Antibody design against a DHHA1 domain-containing protein

The target is a DHHA1 domain-containing protein from a Marinimicrobia bacterium.

Target sequence: MGNILSNLTFECDNELAWFIIDKSTLDECDSTPEEVGGLTDFVRTIRGVEVALMILDSGHDTCRINYRSKGKYIINGIAKTLGGGGHPLAAGAVLEGSMETVLPKVLNETKQSLQEQKYQSK

Starting antibody Fv, with VH and VL each numbered sequentially: VH: QVQLQQSGPELVRPGVSVKISCKGSGHKKGMYVTHWVRQSHVKSLEWIGVILLDYGLANYNQRFKGKATMTVDKSSSTAYLELARLTSEDSAIYYCSRDRLGGVAHFEYWGQGTTLTVSS VL: DIMLTQSPLSLPVSLGDQASISCRSSQGLLYSNGNYDLEWYLQKPGQSPKLLIYKASNRFSGVPDRFSGSGSGTDFILKISRVEAEDLGVYYCFQSVMPPFTFGGGTKLEIK

Folding the sequences together gives this model.
């Protein structure tokens, strides 16, 4: 039952925490989109984490992306680059593609943006 | 409605450990977190930490790292707070609070409190 | 840590008075979607705290409309338009923007 976070991965000196969910896992947990957003926000609260990222394979060749930030990094620009948007500390996007295609793209955009923001803050 | 029942009051000597329980009932489907909060005369309300009931994943207030250990038993909807190396400064009322992820607030349901008295 | 400073510490009132309770944060509390993650709780004597207001201005279900929350940035206010006996107790503000999550020191609403 509770294996959503079994693939939770930490990168960028533990500042980026990300995980993936497929639709069957979401259905097994009997979870709503609001609960999934709450889970991303919970992951953001982990010590050392500055940005939490969830990638949901919602089926029909579509993935949903959800970002939460503690404030060090602004993530709505990343979401906008991916065709979405939102608040500087909470944003998202919907992308066409399978997890296999979407995951590397989203991770690369995210890591690049965090690196750029970190460099500029120096 | 979620209802939370905490274990009874504890009177203990300094240096020992105690484990407080928080058993829940009446949950709707969904993922829940349990917060632990203590209330003393000196510092009023202090947030100890939060644990995700479904996975046992926890985040601690740094001030309680090493003092507090949170665990869960999802099958019984019970969360536990273990407090180690107790001193008189740990005397307080300890509350659990439970909230559904994606809910409107962070402390929607509260237990009745567990009074801990540490005396020599 | 984000520090929340409440004032006054004690607020003596007569029944029927308007009451205002201030909560000031050491940092801005703006978070997701333009919302301030600030909550207000009432703790009556001998009871656990109970939720009144979430996201700075939204009344929780069952909370009378004489309670209102407002504020932005770092400055937040809870108002009670006509104090009733059941409103007496200690009011706490709470932030959930950044761990460690923190409470204000409390404001005791009591009879003159």
């Amino acid at each position: 039952m509770g294996n959503i976070l079994s693939n939770l991965t930490f990168e960028c000196d533990n500042e980026l925490a990300w995980f993936i969910i497929d639709k069957s896992t979401l259905d097994e947990c009997d979870s709503t989109p609001e609960e999934v957003g709450g889970l991303t926000d919970f992951v953001r609260t982990i010590r050392g984490v500055e940005v939490a990222l969830m990638i949901l394979d919602s089926g029909h060749d579509t993935c949903r992306i959800n970002y939460r930030s503690k404030g060090k990094y602004i993530i709505n620009g990343i979401a906008k680059t991916l065709g979405g948007g939102g608040h500087p500390l909470a944003a998202g996007a919907v992308l066409e593609g399978s997890m296999e295609t979407v995951l590397p793209k989203v991770l690369n955009e995210t890591k690049q943006s965090l690196q750029e923001q970190k460099y500029q803050s120096k | 409605q979620v209802q939370l029942q905490q274990s009874g009051p504890e009177l203990v000597r300094p240096g020992v450990s105690v484990k407080i329980s928080c058993k829940g009932s009446g949950h709707k489907k969904g993922m829940y977190v349990t917060h632990w909060v203590r209330q003393s005369h000196v510092k009023s309300l202090e947030w100890i930490g939060v644990i995700l009931l479904d996975y046992g994943l926890a985040n601690y207030n740094q001030r309680f790292k090493g003092k507090a250990t949170m665990t869960v038993d999802k099958s019984s909807s019970t969360a536990y707070l273990e407090l180690a190396r107790l001193t008189s400064e740990d005397s307080a009322i300890y509350y659990c609070s439970r909230d559904r992820l994606g809910g409107v607030a962070h402390f929607e349901y509260w237990g009745q409190g567990t009074t801990l008295t540490v005396s020599s | 840590d984000i520090m929340l400073t409440q004032s006054p510490l004690s607020l003596p009132v007569s029944l029927g008075d308007q009451a205002s309770i201030s909560c000031r944060s050491s940092q801005g509390l703006l978070y997701s979607n333009g919302n301030y993650d600030l909550e207000w709780y009432l703790q009556k004597p001998g009871q656990s705290p109970k939720l009144l207001i979430y996201k700075a201005s939204n009344r929780f279900s069952g909370v009378p409309d004489r309670f209102s929350g407002s504020g932005s940035g770092t400055d937040f206010i809870l108002k009670i338009s006509r104090v009733e006996a059941e409103d007496l107790g200690v009011y706490y503000c709470f932030q959930s923007v950044m761990p460690p999550f923190t409470f204000g020191g409390g404001t005791k609403l009591e009879i003159k």

All structures and effects described here are computed predictions of the binding interface, not measurements.

1. What happens when VL P99V replaces a proline in CDR-L3 with valine? Prediction: the candidate comes out behind the starting design. Valine keeps the position nonpolar while releasing the constraint that proline's ring places on the backbone. Neither version settles into a reliable position on the target, however, so there are no contacts to explain the difference. The starting design serves as the template, the best design so far, on which the next swap is made.

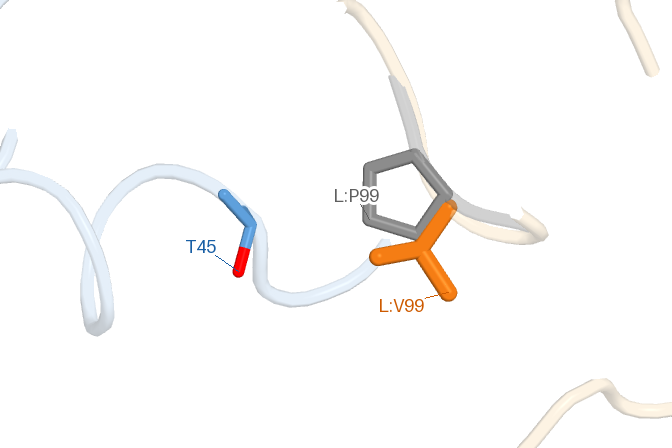
VL P99V near target T45, with the old binder laid onto the new pose, the old side chain in gray, the new one in orange and target residues in blue. In every panel, a dashed line is a polar contact in that particular model; a bond that most other predictions lack is treated as absent in the text.

2. How does the antibody fare with VH N59R, in CDR-H2? Prediction: affinity is expected to be lower. A modest, neutral amide gives way to a long, positively charged side chain. Binding geometry is uncertain both before and after, so we cannot tell whether length or charge is responsible. The template keeps its asparagine.

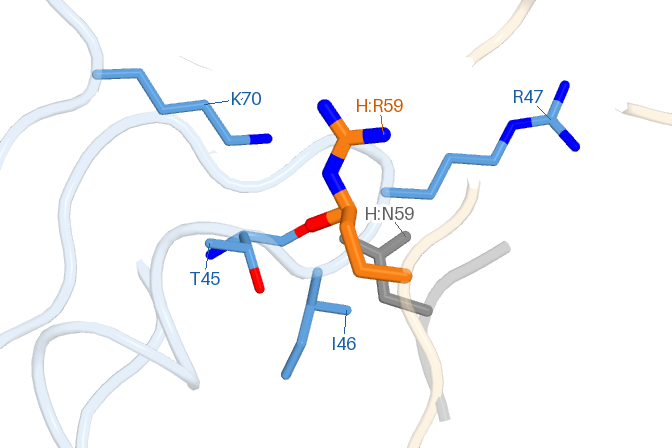
VH N59R with target T45, I46, R47 and K70.

3. What about VH V50Y, which puts an aromatic ring in place of a small, branched side chain in CDR-H2? Prediction: this swap is expected to hurt. Tyrosine offers more surface and a hydroxyl, but it also needs much more room. Again neither antibody has a dependable placement, which leaves the cause open. V50 stays.

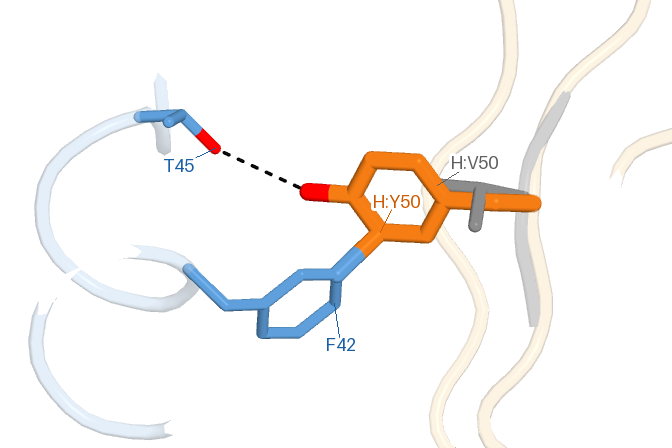
VH V50Y beside target F42 and T45, with the old binder superimposed on the new pose.

4. Staying in CDR-H2, what does VH L52H do? Prediction: the candidate is expected to be a weaker binder. Histidine brings a polar ring to a position that holds a purely hydrophobic leucine. The modelled complex remains too uncertain to link the loss to any target residue, and the template is unchanged.

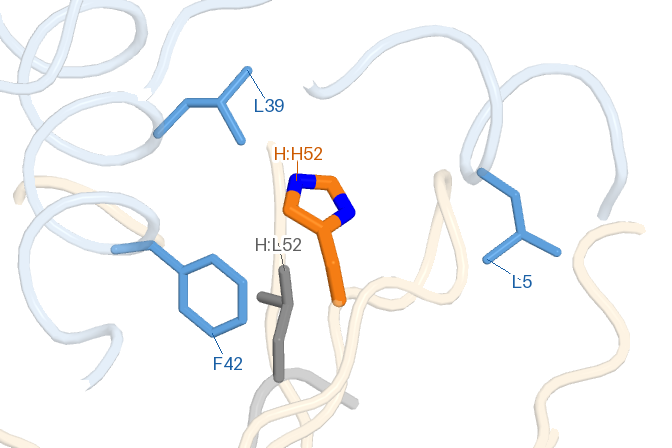
VH L52H with target L5, L39 and F42.

5. Suppose VH N59G removes the side chain at this CDR-H2 position altogether. What follows? Prediction: the candidate comes out far ahead. With asparagine the antibody has no well-defined position, whereas with glycine it has one, and G59 just grazes target T45 and I46. Such light contact is unlikely to supply the gain itself. More plausibly, glycine makes room for the target to approach, or lets the loop take a shape that neither asparagine nor arginine favors. This candidate becomes the template.

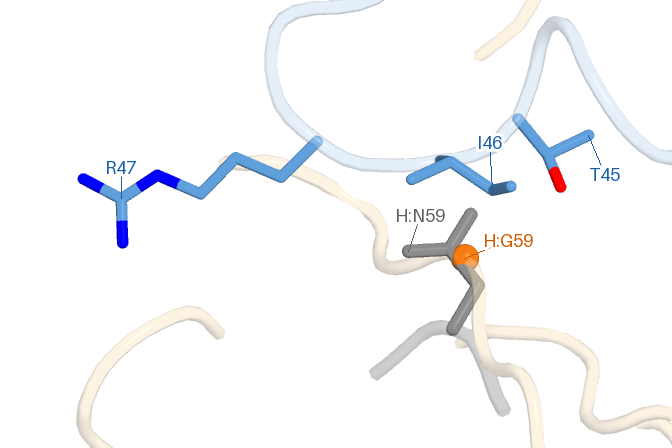
VH N59G with target T45, I46 and R47.

6. Turning to CDR-L1, what is the effect of VL Y31D? Prediction: the expected affinity is much lower, and the antibody loses its settled position. In the template, VL Y31 hydrogen-bonds to target D41, R44 and R68 and lies against R44, R68, L89 and A90, while its backbone bonds to target H87. Aspartate might seem a natural partner for the arginines, but it is much shorter, lacks the ring and carries the same charge as target D41. Lost reach, lost packing and repulsion could all contribute. The template retains tyrosine.

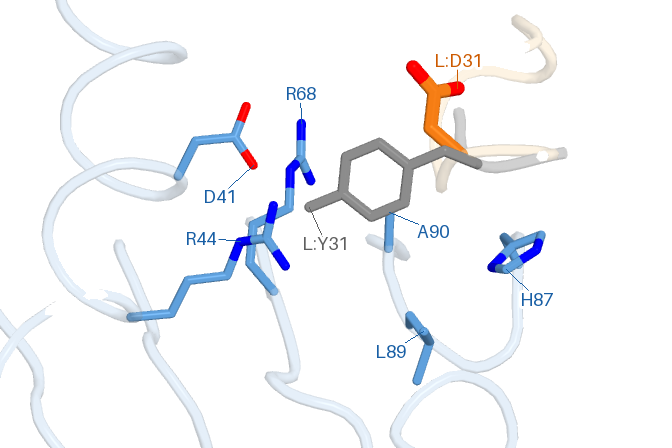
VL Y31D with target D41, R44, R68, H87, L89 and A90, the variant laid onto the earlier design's pose.

7. In CDR-H3, how does VH L101N compare with the template? Prediction: it falls behind. The leucine rests against target L39. Asparagine still touches L39, also meets target G38 and forms a hydrogen bond to the backbone of target E35. Elsewhere, VH R100 gains contact with E35, but VH V33 loses its contact with target F42. A likely reading is that this stretch of helix prefers a hydrophobic partner: an amide must shed water to sit there, and the new bond may not repay that cost. The swap is dropped.

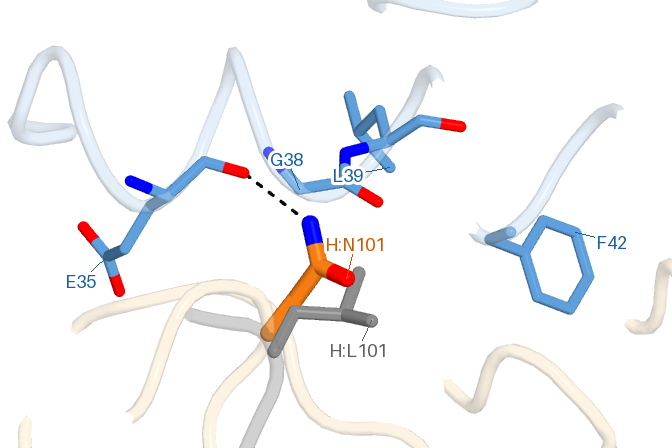
VH L101N with target E35, G38, L39 and F42.

8. Back in CDR-L1, what happens with VL Y31L? Prediction: a weaker binder is expected. Leucine preserves the backbone hydrogen bond to target H87 and the contact with target L89, and neighboring VL S32 now touches H87 and bonds to it through its own backbone. Gone are tyrosine's hydrogen bonds to target D41, R44 and R68, along with its packing against the arginines and A90. Hydrophobic bulk alone appears insufficient at a site with so many charged groups. Y31 remains in the template.

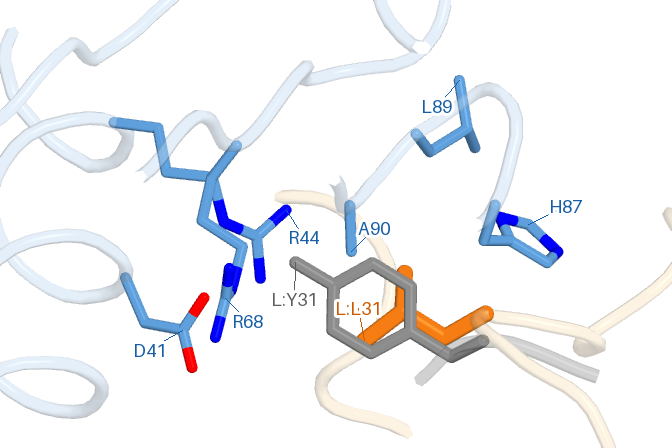
VL Y31L with target D41, R44, R68, H87, L89 and A90.

9. And VL Y31S, which offers a hydroxyl on a short side chain? Prediction: this candidate comes out behind the template. Serine makes no lasting contact with the target, so the whole network around the tyrosine is lost. VL S32 picks up target A90 and VH L101 picks up target G38, while VL P99 loses target K70. Taken together, aspartate, leucine and serine suggest that tyrosine works as a unit, its ring both packing against the target and carrying the hydroxyl out to its partners. The template stands.

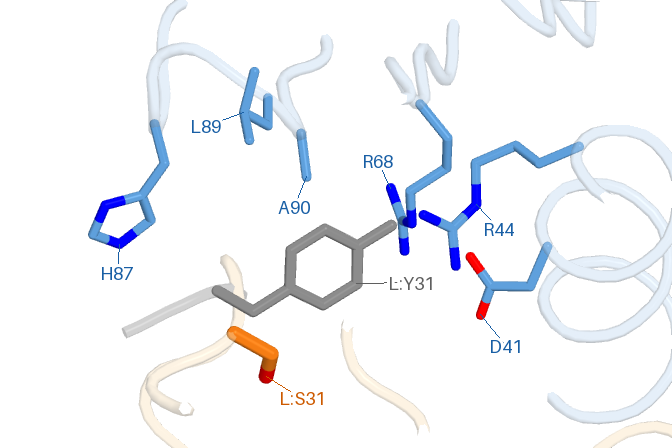
VL Y31S with target D41, R44, R68, H87, L89 and A90.

10. What does VH Y55F, the removal of a hydroxyl in CDR-H2, do to the design? Prediction: the swap is expected to hurt. VH Y55 sits against target L5 and hydrogen-bonds to the backbone of target I4, in the loop at the target's N terminus. Phenylalanine keeps the L5 contact but cannot make the bond, and elsewhere VH L101 gains contact with target G38. The inference is a narrow one: as long as a ring occupies this position, it seems better to have a hydroxyl pairing with the nearby backbone. The swap is not kept.

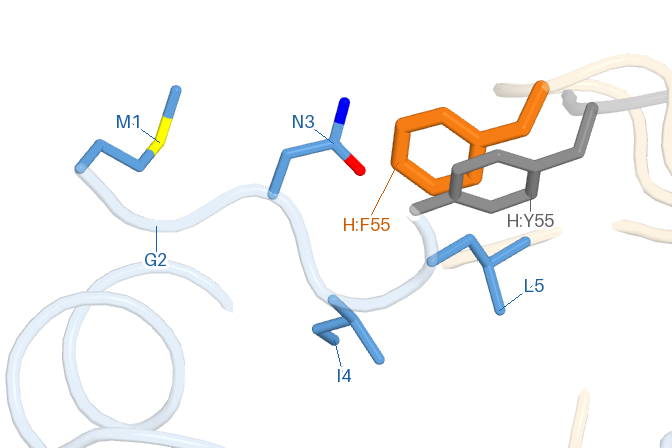
VH Y55F with target M1, G2, N3, I4 and L5.

11. How does VH G59F, which puts a ring on this CDR-H2 position, play out? Prediction: affinity is expected to be far lower. Glycine only brushes target T45 and I46, and with phenylalanine the antibody can no longer be placed reliably. Asparagine, arginine and phenylalanine differ widely in chemistry, yet each leaves the complex unsettled. That points to a lack of space, or to a need for glycine's backbone freedom. G59 is retained.

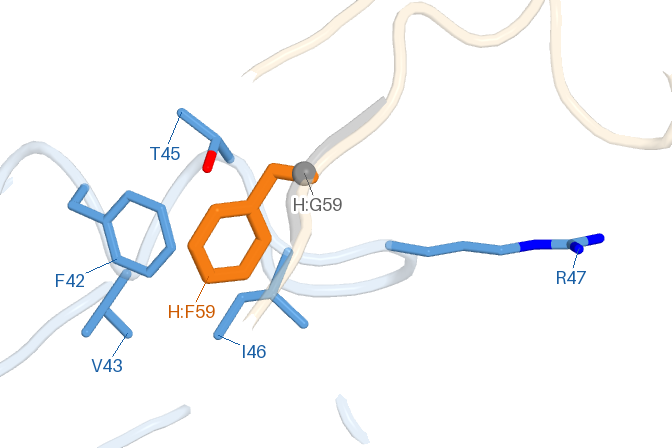
VH G59F with target F42, V43, T45, I46 and R47, the variant superimposed on the earlier design's pose.

12. What if VH Y55A cuts the CDR-H2 tyrosine down to a methyl group? Prediction: the candidate comes out ahead. Alanine gives up both the hydrogen bond to the target's I4 backbone and the packing on L5, keeping only a faint touch on target G2. The contacts alone do not explain the gain. One possibility is that a ring fits awkwardly beside the N-terminal loop, and tyrosine's hydroxyl only partly offsets that cost. This would account for the predicted order of alanine, then tyrosine, then phenylalanine. A55 joins G59 in the template.

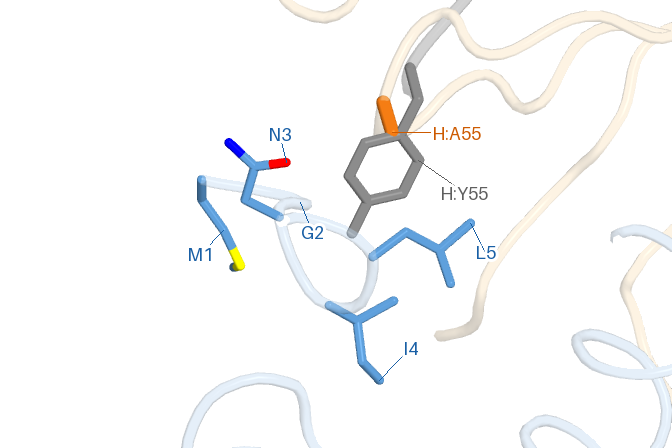
VH Y55A with target M1, G2, N3, I4 and L5.

13. Moving to CDR-H1, what comes of VH M31I? Prediction: the candidate is expected to be a stronger binder. Methionine contacts target I4, E35 and L39. Isoleucine keeps I4 and L39 and exchanges charged E35 for target C29 and V36, a more uniformly hydrophobic setting. Around it, VH G30 forms a backbone-to-backbone hydrogen bond with C29, and VH D54 touches target I4 and bonds to its backbone. The backbone bond from VL S96 to target R44 is lost. The stiffer, branched side chain probably fits this patch better and helps seat the neighboring loops. I31 is carried forward.

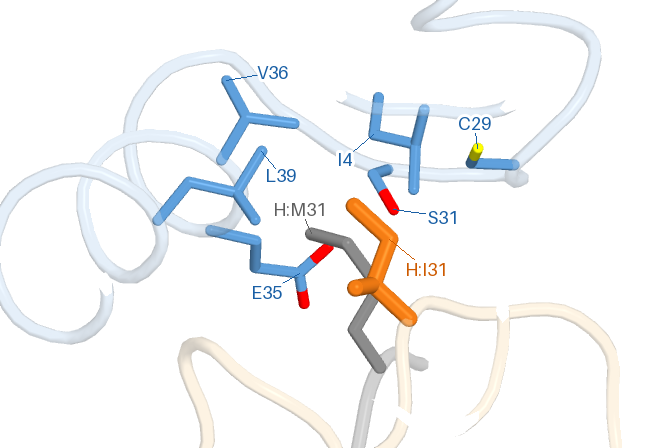
VH M31I with target I4, C29, S31, E35, V36 and L39.

14. What changes with VH L101I, a swap between isomers in CDR-H3? Prediction: it is expected to help. Leucine lies against target L39, while isoleucine covers both L39 and G38, and adjacent VH R100 gains a hydrogen bond to the backbone of target C29. Asparagine also reached G38 and came out behind, so that contact alone is unlikely to be the reason. Isoleucine may suit the helix because it stays hydrophobic while branching closer to the backbone, which could also help position R100. The swap enters the template.

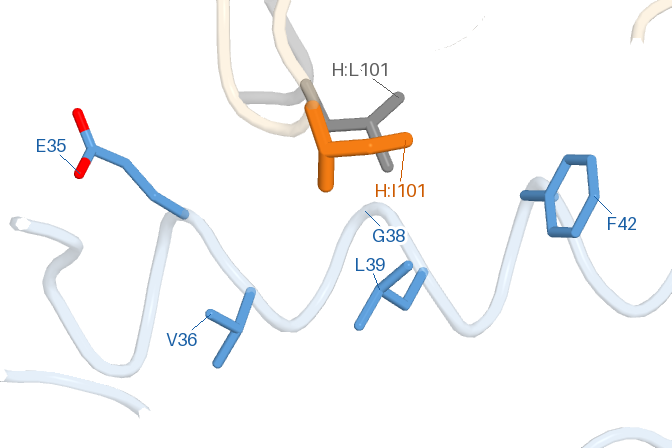
VH L101I with target E35, V36, G38, L39 and F42.

The best design overall combines VH M31I, Y55A, N59G and L101I with an unchanged VL. It comes out far ahead of the starting antibody in the prediction, and its modelled interface is well defined.

Final sequences: VH: QVQLQQSGPELVRPGVSVKISCKGSGHKKGIYVTHWVRQSHVKSLEWIGVILLDAGLAGYNQRFKGKATMTVDKSSSTAYLELARLTSEDSAIYYCSRDRIGGVAHFEYWGQGTTLTVSS VL: DIMLTQSPLSLPVSLGDQASISCRSSQGLLYSNGNYDLEWYLQKPGQSPKLLIYKASNRFSGVPDRFSGSGSGTDFILKISRVEAEDLGVYYCFQSVMPPFTFGGGTKLEIK

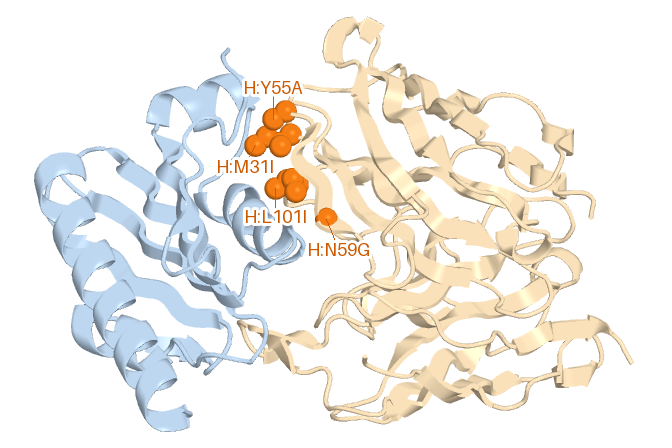
The whole final complex, with the target in pale blue, the binder in pale orange and the side chains that differ from the start as orange spheres.

So what does this target want from a binder? The predictions favor hydrophobic cover for its N-terminal loop and the helical surface around L39, F42 and T45. VH I31 meets target I4, C29 and L39, and VH I101 meets target G38 and L39, with isoleucine the preferred residue among those tried at each. VH V33, V50, L52 and L57 gather around target F42, while VL P99 and F101 rest on target T45.

The modelled polar anchors flank this core. VL Y31 hydrogen-bonds to target D41, R44 and R68, and appears to need both ring and hydroxyl. VH R100 forms a salt bridge with target E35 and hydrogen-bonds to target S31 and the backbone of C29 and D30. VH G30, VH D54 and VL V97 add hydrogen bonds to target C29, I4 and R44, respectively. Framework residue VH K65 lies near the like-charged target R47, a possible liability that no candidate tests.

Elsewhere the predictions favor very little side chain: glycine at VH 59 and alanine at VH 55. They argue against bulk at those positions, against a polar amide at VH 101, and against shortening VL Y31. The swaps VH V50Y, VH L52H and VL P99V are also disfavored, though only on a template that has no settled position.